User: The target is a globin: MEREEAVMLLKCHAFSYDDLSHPKMENGFIGSLRPFRGQLIEENFHELMEILRVLAPELARPSLDREVMACLWGITHMARAWAVEPEGMLRSNNLISDEQVALMEQWLNLLSYAIMVLIEGGGEQEAFWEYHQYVQEEKG

The starting binder is a nanobody: QLQLVESGGGLVQAGGSMRLSCAASGSLPDTEDGWHRQAPGKQRELVAAIEDDSTNYDDSVKGRFTISRDNTKNTVYLQMNSLKVEDTAVYYCARRALRDPYADYWGQGTQVTVSS

Where do they meet?

Advisor: The binder's CDR3 loop lies across target Arg34 and Pro35, reaching Phe15 and Leu20 and the helical residues Met78, Trp82 and Met89. Its framework meets target Asn93 through Ser97. Numbering is sequential along each chain, not by an antibody scheme. All structures and binding effects here are computed, not measured.

User: Binder Ala97 hydrogen-bonds through its backbone to target Arg34. What does alanine 97 to tryptophan do to affinity?

Advisor: It lowers predicted affinity. No reliable pose emerges, perhaps because the large ring lacks room. Only improvements are carried into the parent sequence, against which each step is judged.

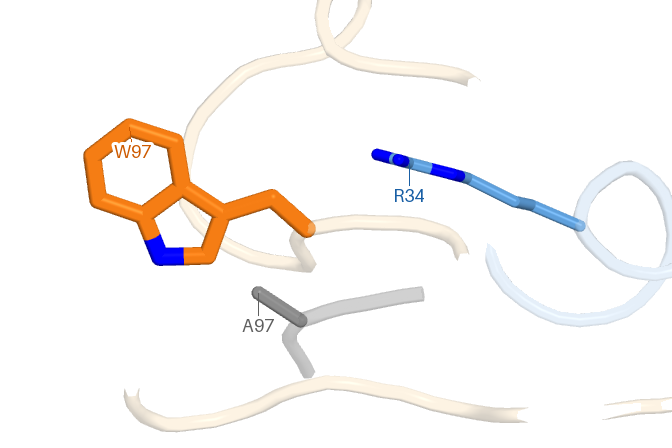
Alanine 97 to tryptophan near target Arg34, with the old side chain gray, the new orange and the target blue. In every panel, a dashed line is a polar contact in that particular model; the text follows the consensus of the predictions, so the two can differ.

User: Binder Arg96 rests against target Arg34 and Pro35, beside Ala97's backbone bond. Should arginine 96 to glutamine plus alanine 97 to tyrosine help engagement?

Advisor: No, they are predicted to hinder it. The binder's placement becomes uncertain, and neither replacement can be blamed alone.

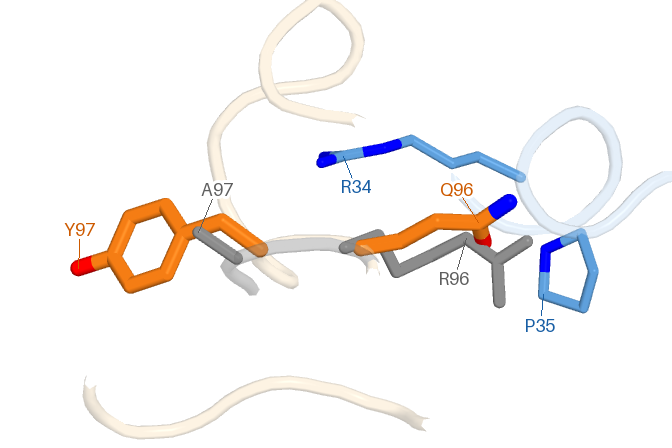
Arginine 96 to glutamine and alanine 97 to tyrosine, overlaid on the parent pose by target Arg34 and Pro35.

User: Binder Asn56, in CDR2, only grazes target Glu26 and Arg37. Asparagine 56 to glutamate would impair recognition: true?

Advisor: Not true; predicted recognition improves. Glu56 forms a salt bridge with target Arg37, which probably outweighs repulsion from target Glu26. It joins the parent sequence.

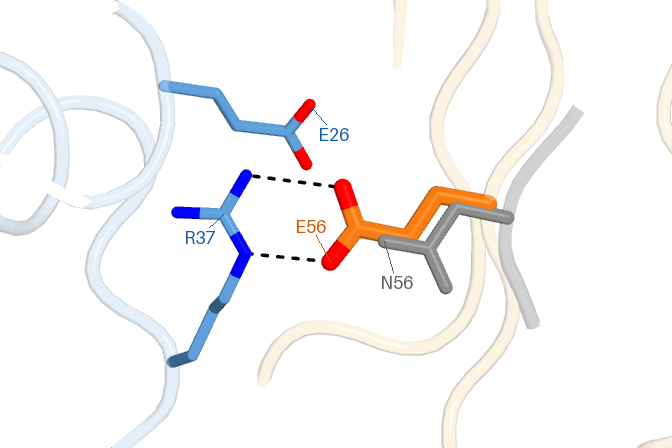
Asparagine 56 to glutamate, with target Glu26 and Arg37.

User: Binder Asp104 salt-bridges target Arg34 and touches Met89. Is binding increased, decreased or unchanged by aspartate 104 to serine?

Advisor: Greatly decreased, in the prediction, with no dependable pose. Losing the charge opposite target Arg34 may contribute.

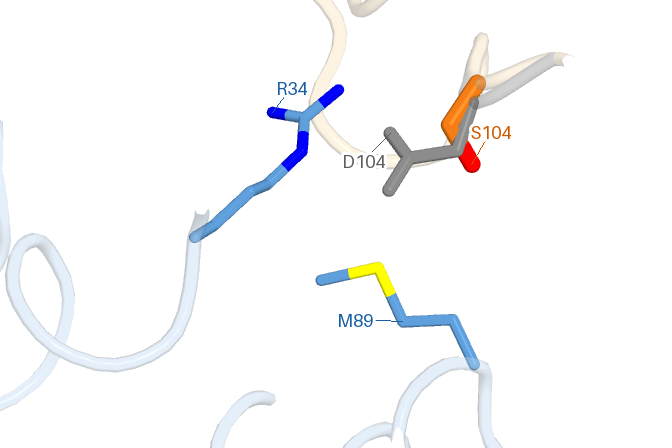
Aspartate 104 to serine, overlaid on the parent pose by target Arg34 and Met89.

User: Binder Asp100 makes a backbone hydrogen bond to target Arg34. What does aspartate 100 to tyrosine do to affinity?

Advisor: Predicted affinity falls sharply. Tyr100 finds no lasting partner, and binder Pro101 loses its packing against target Met78 and Trp82, suggesting that aspartate supports the loop's shape.

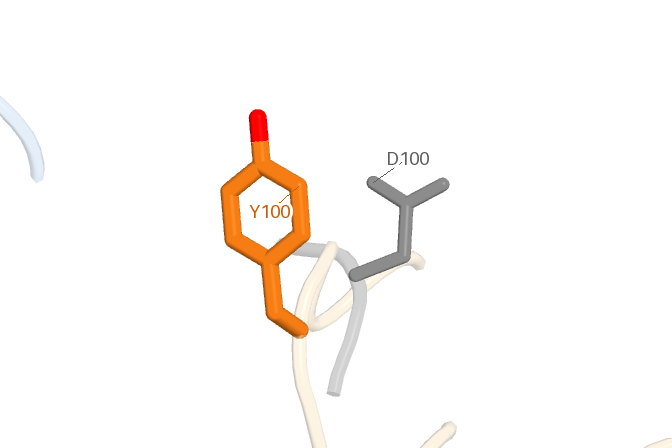
Aspartate 100 to tyrosine, with no target residue close enough to draw.

User: Returning to binder Asp104 and its bridge to target Arg34, would you expect aspartate 104 to arginine to help?

Advisor: No, it is expected to hinder engagement severely. The binder has no clear placement, plausibly because two positive charges would meet.

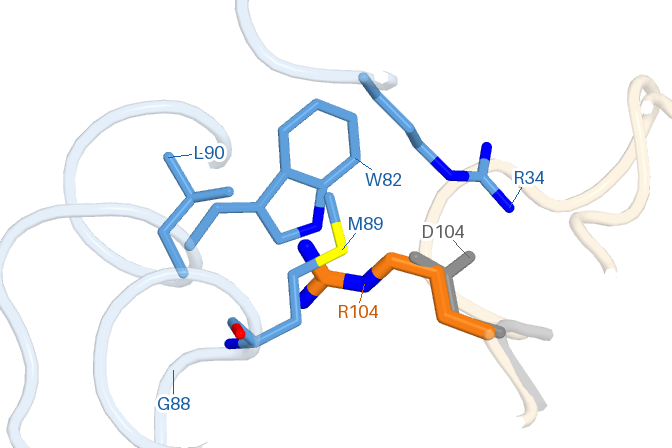
Aspartate 104 to arginine, overlaid on the parent pose near target Arg34, Trp82 and Met89.

User: Binder Pro101 nestles against target Met78 and Trp82, with a backbone bond to the latter. Is it true that proline 101 to isoleucine impairs recognition?

Advisor: No, modelled recognition holds about steady. Ile101 keeps both packing contacts without the hydrogen bond, so proline's ring seems dispensable. The parent sequence retains proline.

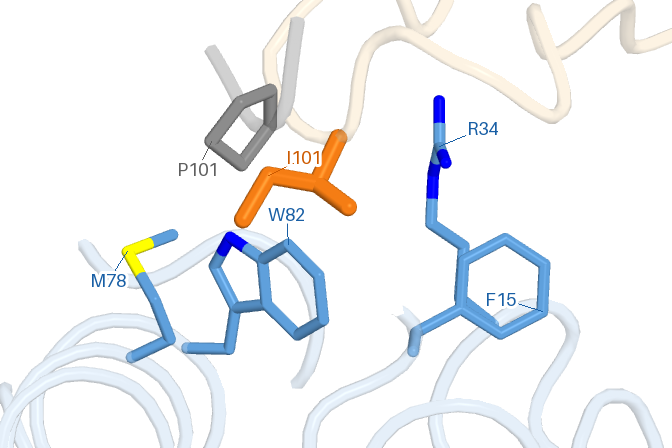
Proline 101 to isoleucine, with target Phe15, Arg34, Met78 and Trp82.

User: Binder Asp104 still meets target Arg34 and Met89. How would you classify aspartate 104 to asparagine?

Advisor: Predicted binding is greatly decreased, and the pose is unresolved. Asparagine is similar in size but neutral, which points to the carboxylate as important.

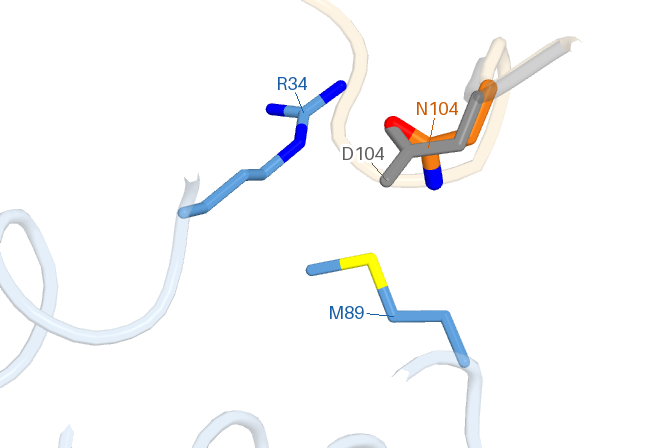
Aspartate 104 to asparagine, overlaid on the parent pose by target Arg34 and Met89.

User: Binder Arg96 touches target Pro35 and bonds to Arg34's backbone, bringing like charges together. What does arginine 96 to tyrosine do to affinity?

Advisor: It raises computed affinity, and Tyr96 enters the parent sequence. The ring lies against target Arg34, Pro35 and Met89. Added packing and relieved repulsion probably outweigh two losses: binder Asp104's bridge to target Arg34, and binder Leu98's contact with target Phe15.

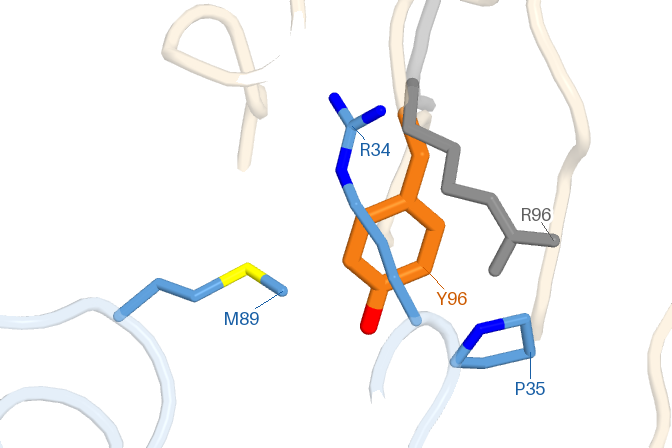
Arginine 96 to tyrosine, with target Arg34, Pro35 and Met89.

User: With that ring against target Arg34, Pro35 and Met89, should tyrosine 96 to phenylalanine help engagement?

Advisor: No, here it is predicted to hinder it badly. Phe96 touches only target Met89, and binder Tyr102 leaves target Met78. Without the hydroxyl, this version of the loop may settle differently.

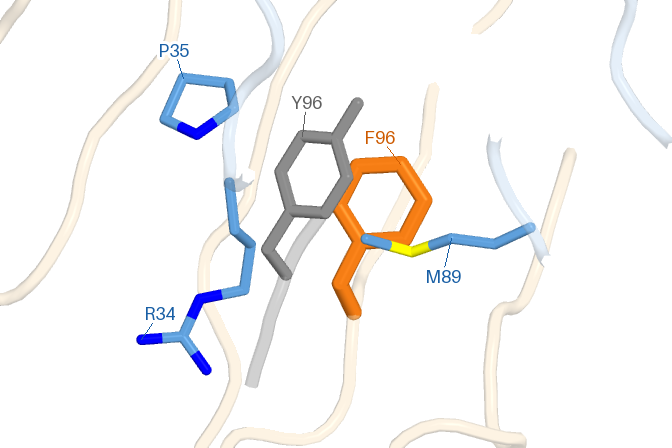
Tyrosine 96 to phenylalanine, with target Arg34, Pro35 and Met89.

User: Binder Glu51, in CDR2, has no stable target partner, while Pro101 meets target Met78 and Trp82. Glutamate 51 to arginine plus proline 101 to leucine would impair recognition: true?

Advisor: Not true; modelled recognition improves, and both replacements are kept. Arg51 salt-bridges target Glu26, while Leu101 preserves proline's packing and backbone bond to target Trp82. Charge pairing or a better hydrophobic fit could be responsible; this step cannot separate them.

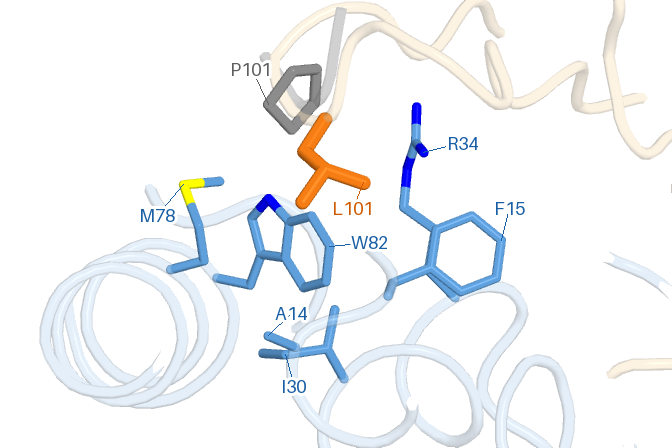
Proline 101 to leucine, with target residues including Phe15, Met78 and Trp82.

User: Binder Asp104 now touches only target Met89. Does aspartate 104 to valine leave binding increased, decreased or unchanged?

Advisor: Heavily decreased, by prediction, with no trustworthy pose. The salt bridge is already absent, so it cannot fully explain aspartate's value. A role in shaping the loop is possible.

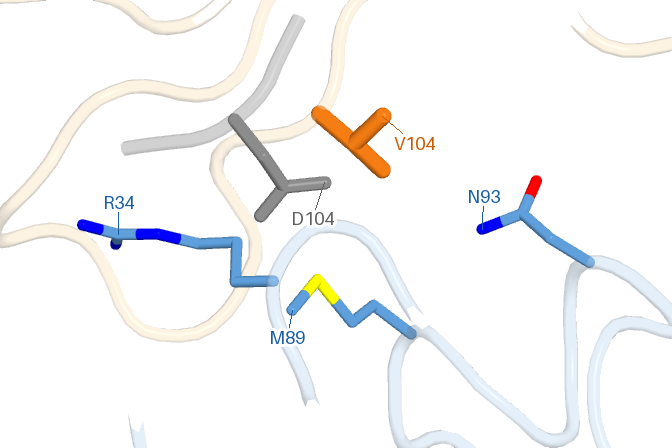
Aspartate 104 to valine, with target Arg34, Met89 and Asn93.

User: Binder Tyr96 still contacts target Arg34, Pro35 and Met89. What does tyrosine 96 to phenylalanine do to affinity in the current parent sequence?

Advisor: It raises predicted affinity and is carried forward. Phe96 now holds target Arg34 and Pro35. Binder Glu32 no longer sits near the like-charged target Glu26, though binder Asp100 loses its backbone bond. Binder Arg51, Leu101 or both apparently change which ring fits best.

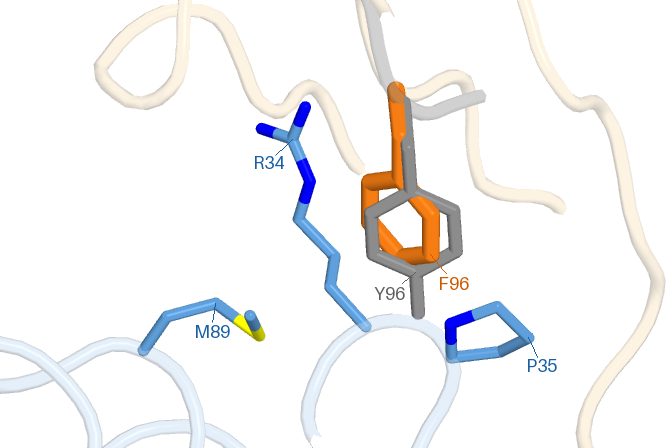
Tyrosine 96 to phenylalanine, beside target Arg34, Pro35 and Met89.

User: Binder Leu101 presses against target Met78 and Trp82, with backbone bonds to Arg34 and Trp82. Would leucine 101 to glutamate help?

Advisor: No, it is expected to hinder engagement. Glu101 makes no lasting contact, although binder Arg51 gains a bond to target Leu20, and binder Tyr102 trades target His77 for Arg34 and Trp82. A charge probably suits this hydrophobic patch poorly.

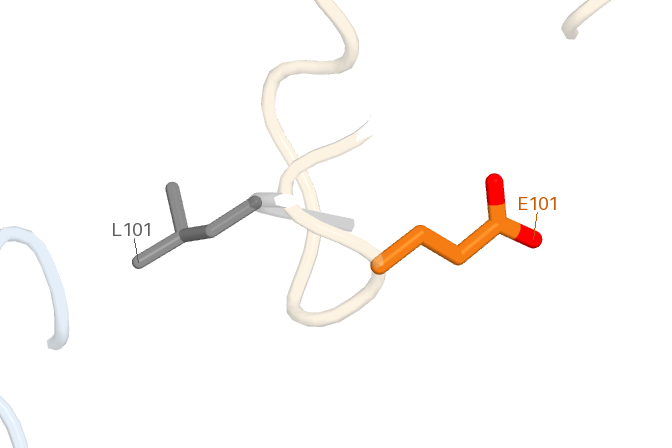
Leucine 101 to glutamate, with the parent overlaid on the new pose and no target residue near enough to draw.

User: Binder Arg51 now only brushes target Phe15, Leu20 and Glu26. Arginine 51 to asparagine would impair recognition: true?

Advisor: Not true; computed recognition stays about level. Asn51 has no consistent partner, and binder Asp100 regains its bond to target Arg34. Arginine seems to add little here, but stays in the parent sequence.

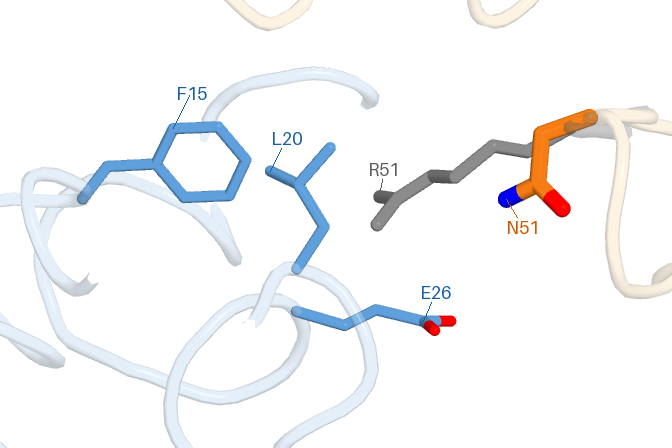
Arginine 51 to asparagine, with target Phe15, Leu20 and Glu26.

User: Binder Phe96 covers target Arg34 and Pro35. How would you classify phenylalanine 96 to valine?

Advisor: Predicted binding is greatly decreased. Val96 reaches only target Arg34, and the binder loses hydrogen bonds to target Trp82 and His77, despite new contacts elsewhere, including with Leu20 and Arg37. Valine is probably too small to replace the ring.

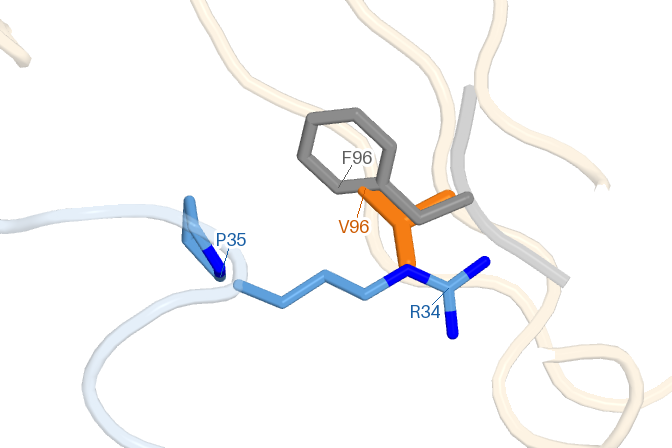
Phenylalanine 96 to valine, with target Arg34 and Pro35.

User: Binder Leu98 leans on target Phe15 and Leu20. What does leucine 98 to phenylalanine do to affinity?

Advisor: It lowers modelled affinity, so leucine stays. Phe98 keeps only target Phe15, suggesting that a branched side chain spans the two residues better.

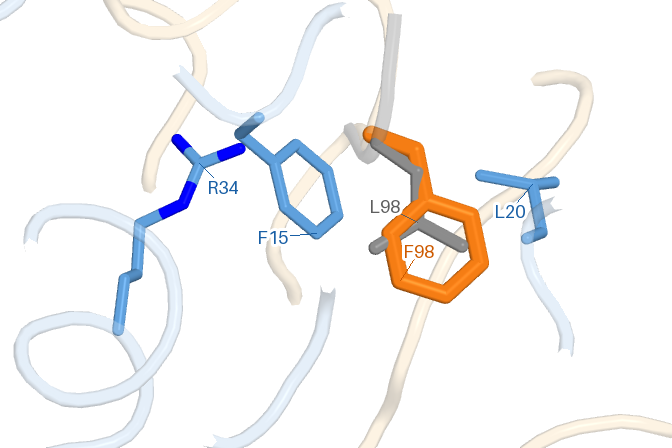
Leucine 98 to phenylalanine, with target Phe15, Leu20 and Arg34.

User: Which design comes out best?

Advisor: The one carrying Arg51, Glu56, Phe96 and Leu101, predicted to bind far better than the start: QLQLVESGGGLVQAGGSMRLSCAASGSLPDTEDGWHRQAPGKQRELVAAIRDDSTEYDDSVKGRFTISRDNTKNTVYLQMNSLKVEDTAVYYCARFALRDLYADYWGQGTQVTVSS

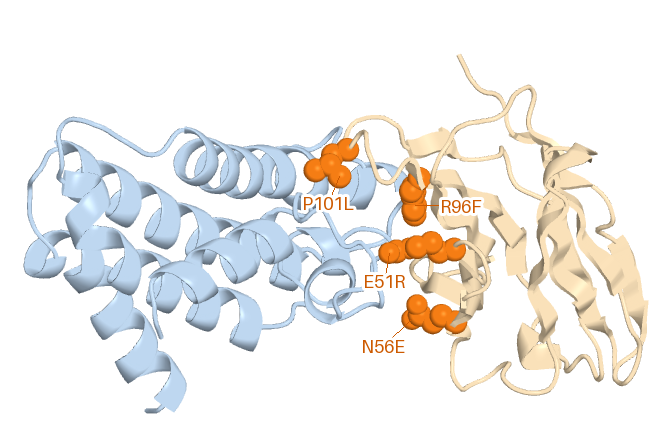
The final complex, target pale blue and binder pale orange, with side chains that differ from the start as orange spheres.

User: What does this target want from a binder?

Advisor: The predictions favor an aromatic ring at binder position 96 against target Arg34 and Pro35, with phenylalanine or tyrosine preferred according to the surrounding sequence. They favor a nonpolar residue at 101 for target Met78 and Trp82, leucine at 98 for Phe15 and Leu20, and glutamate at 56 opposite Arg37. Binder Gln43, Arg44 and Trp106 hold the target's Asn93 to Ser97 stretch, though no step tests them.

They also favor keeping the binder's small Ala97 and its aspartates at 100 and 104, which matter more than their final contacts suggest. They disfavor bulky rings at 97, 98 and 100, valine at 96 and a negative charge at 101.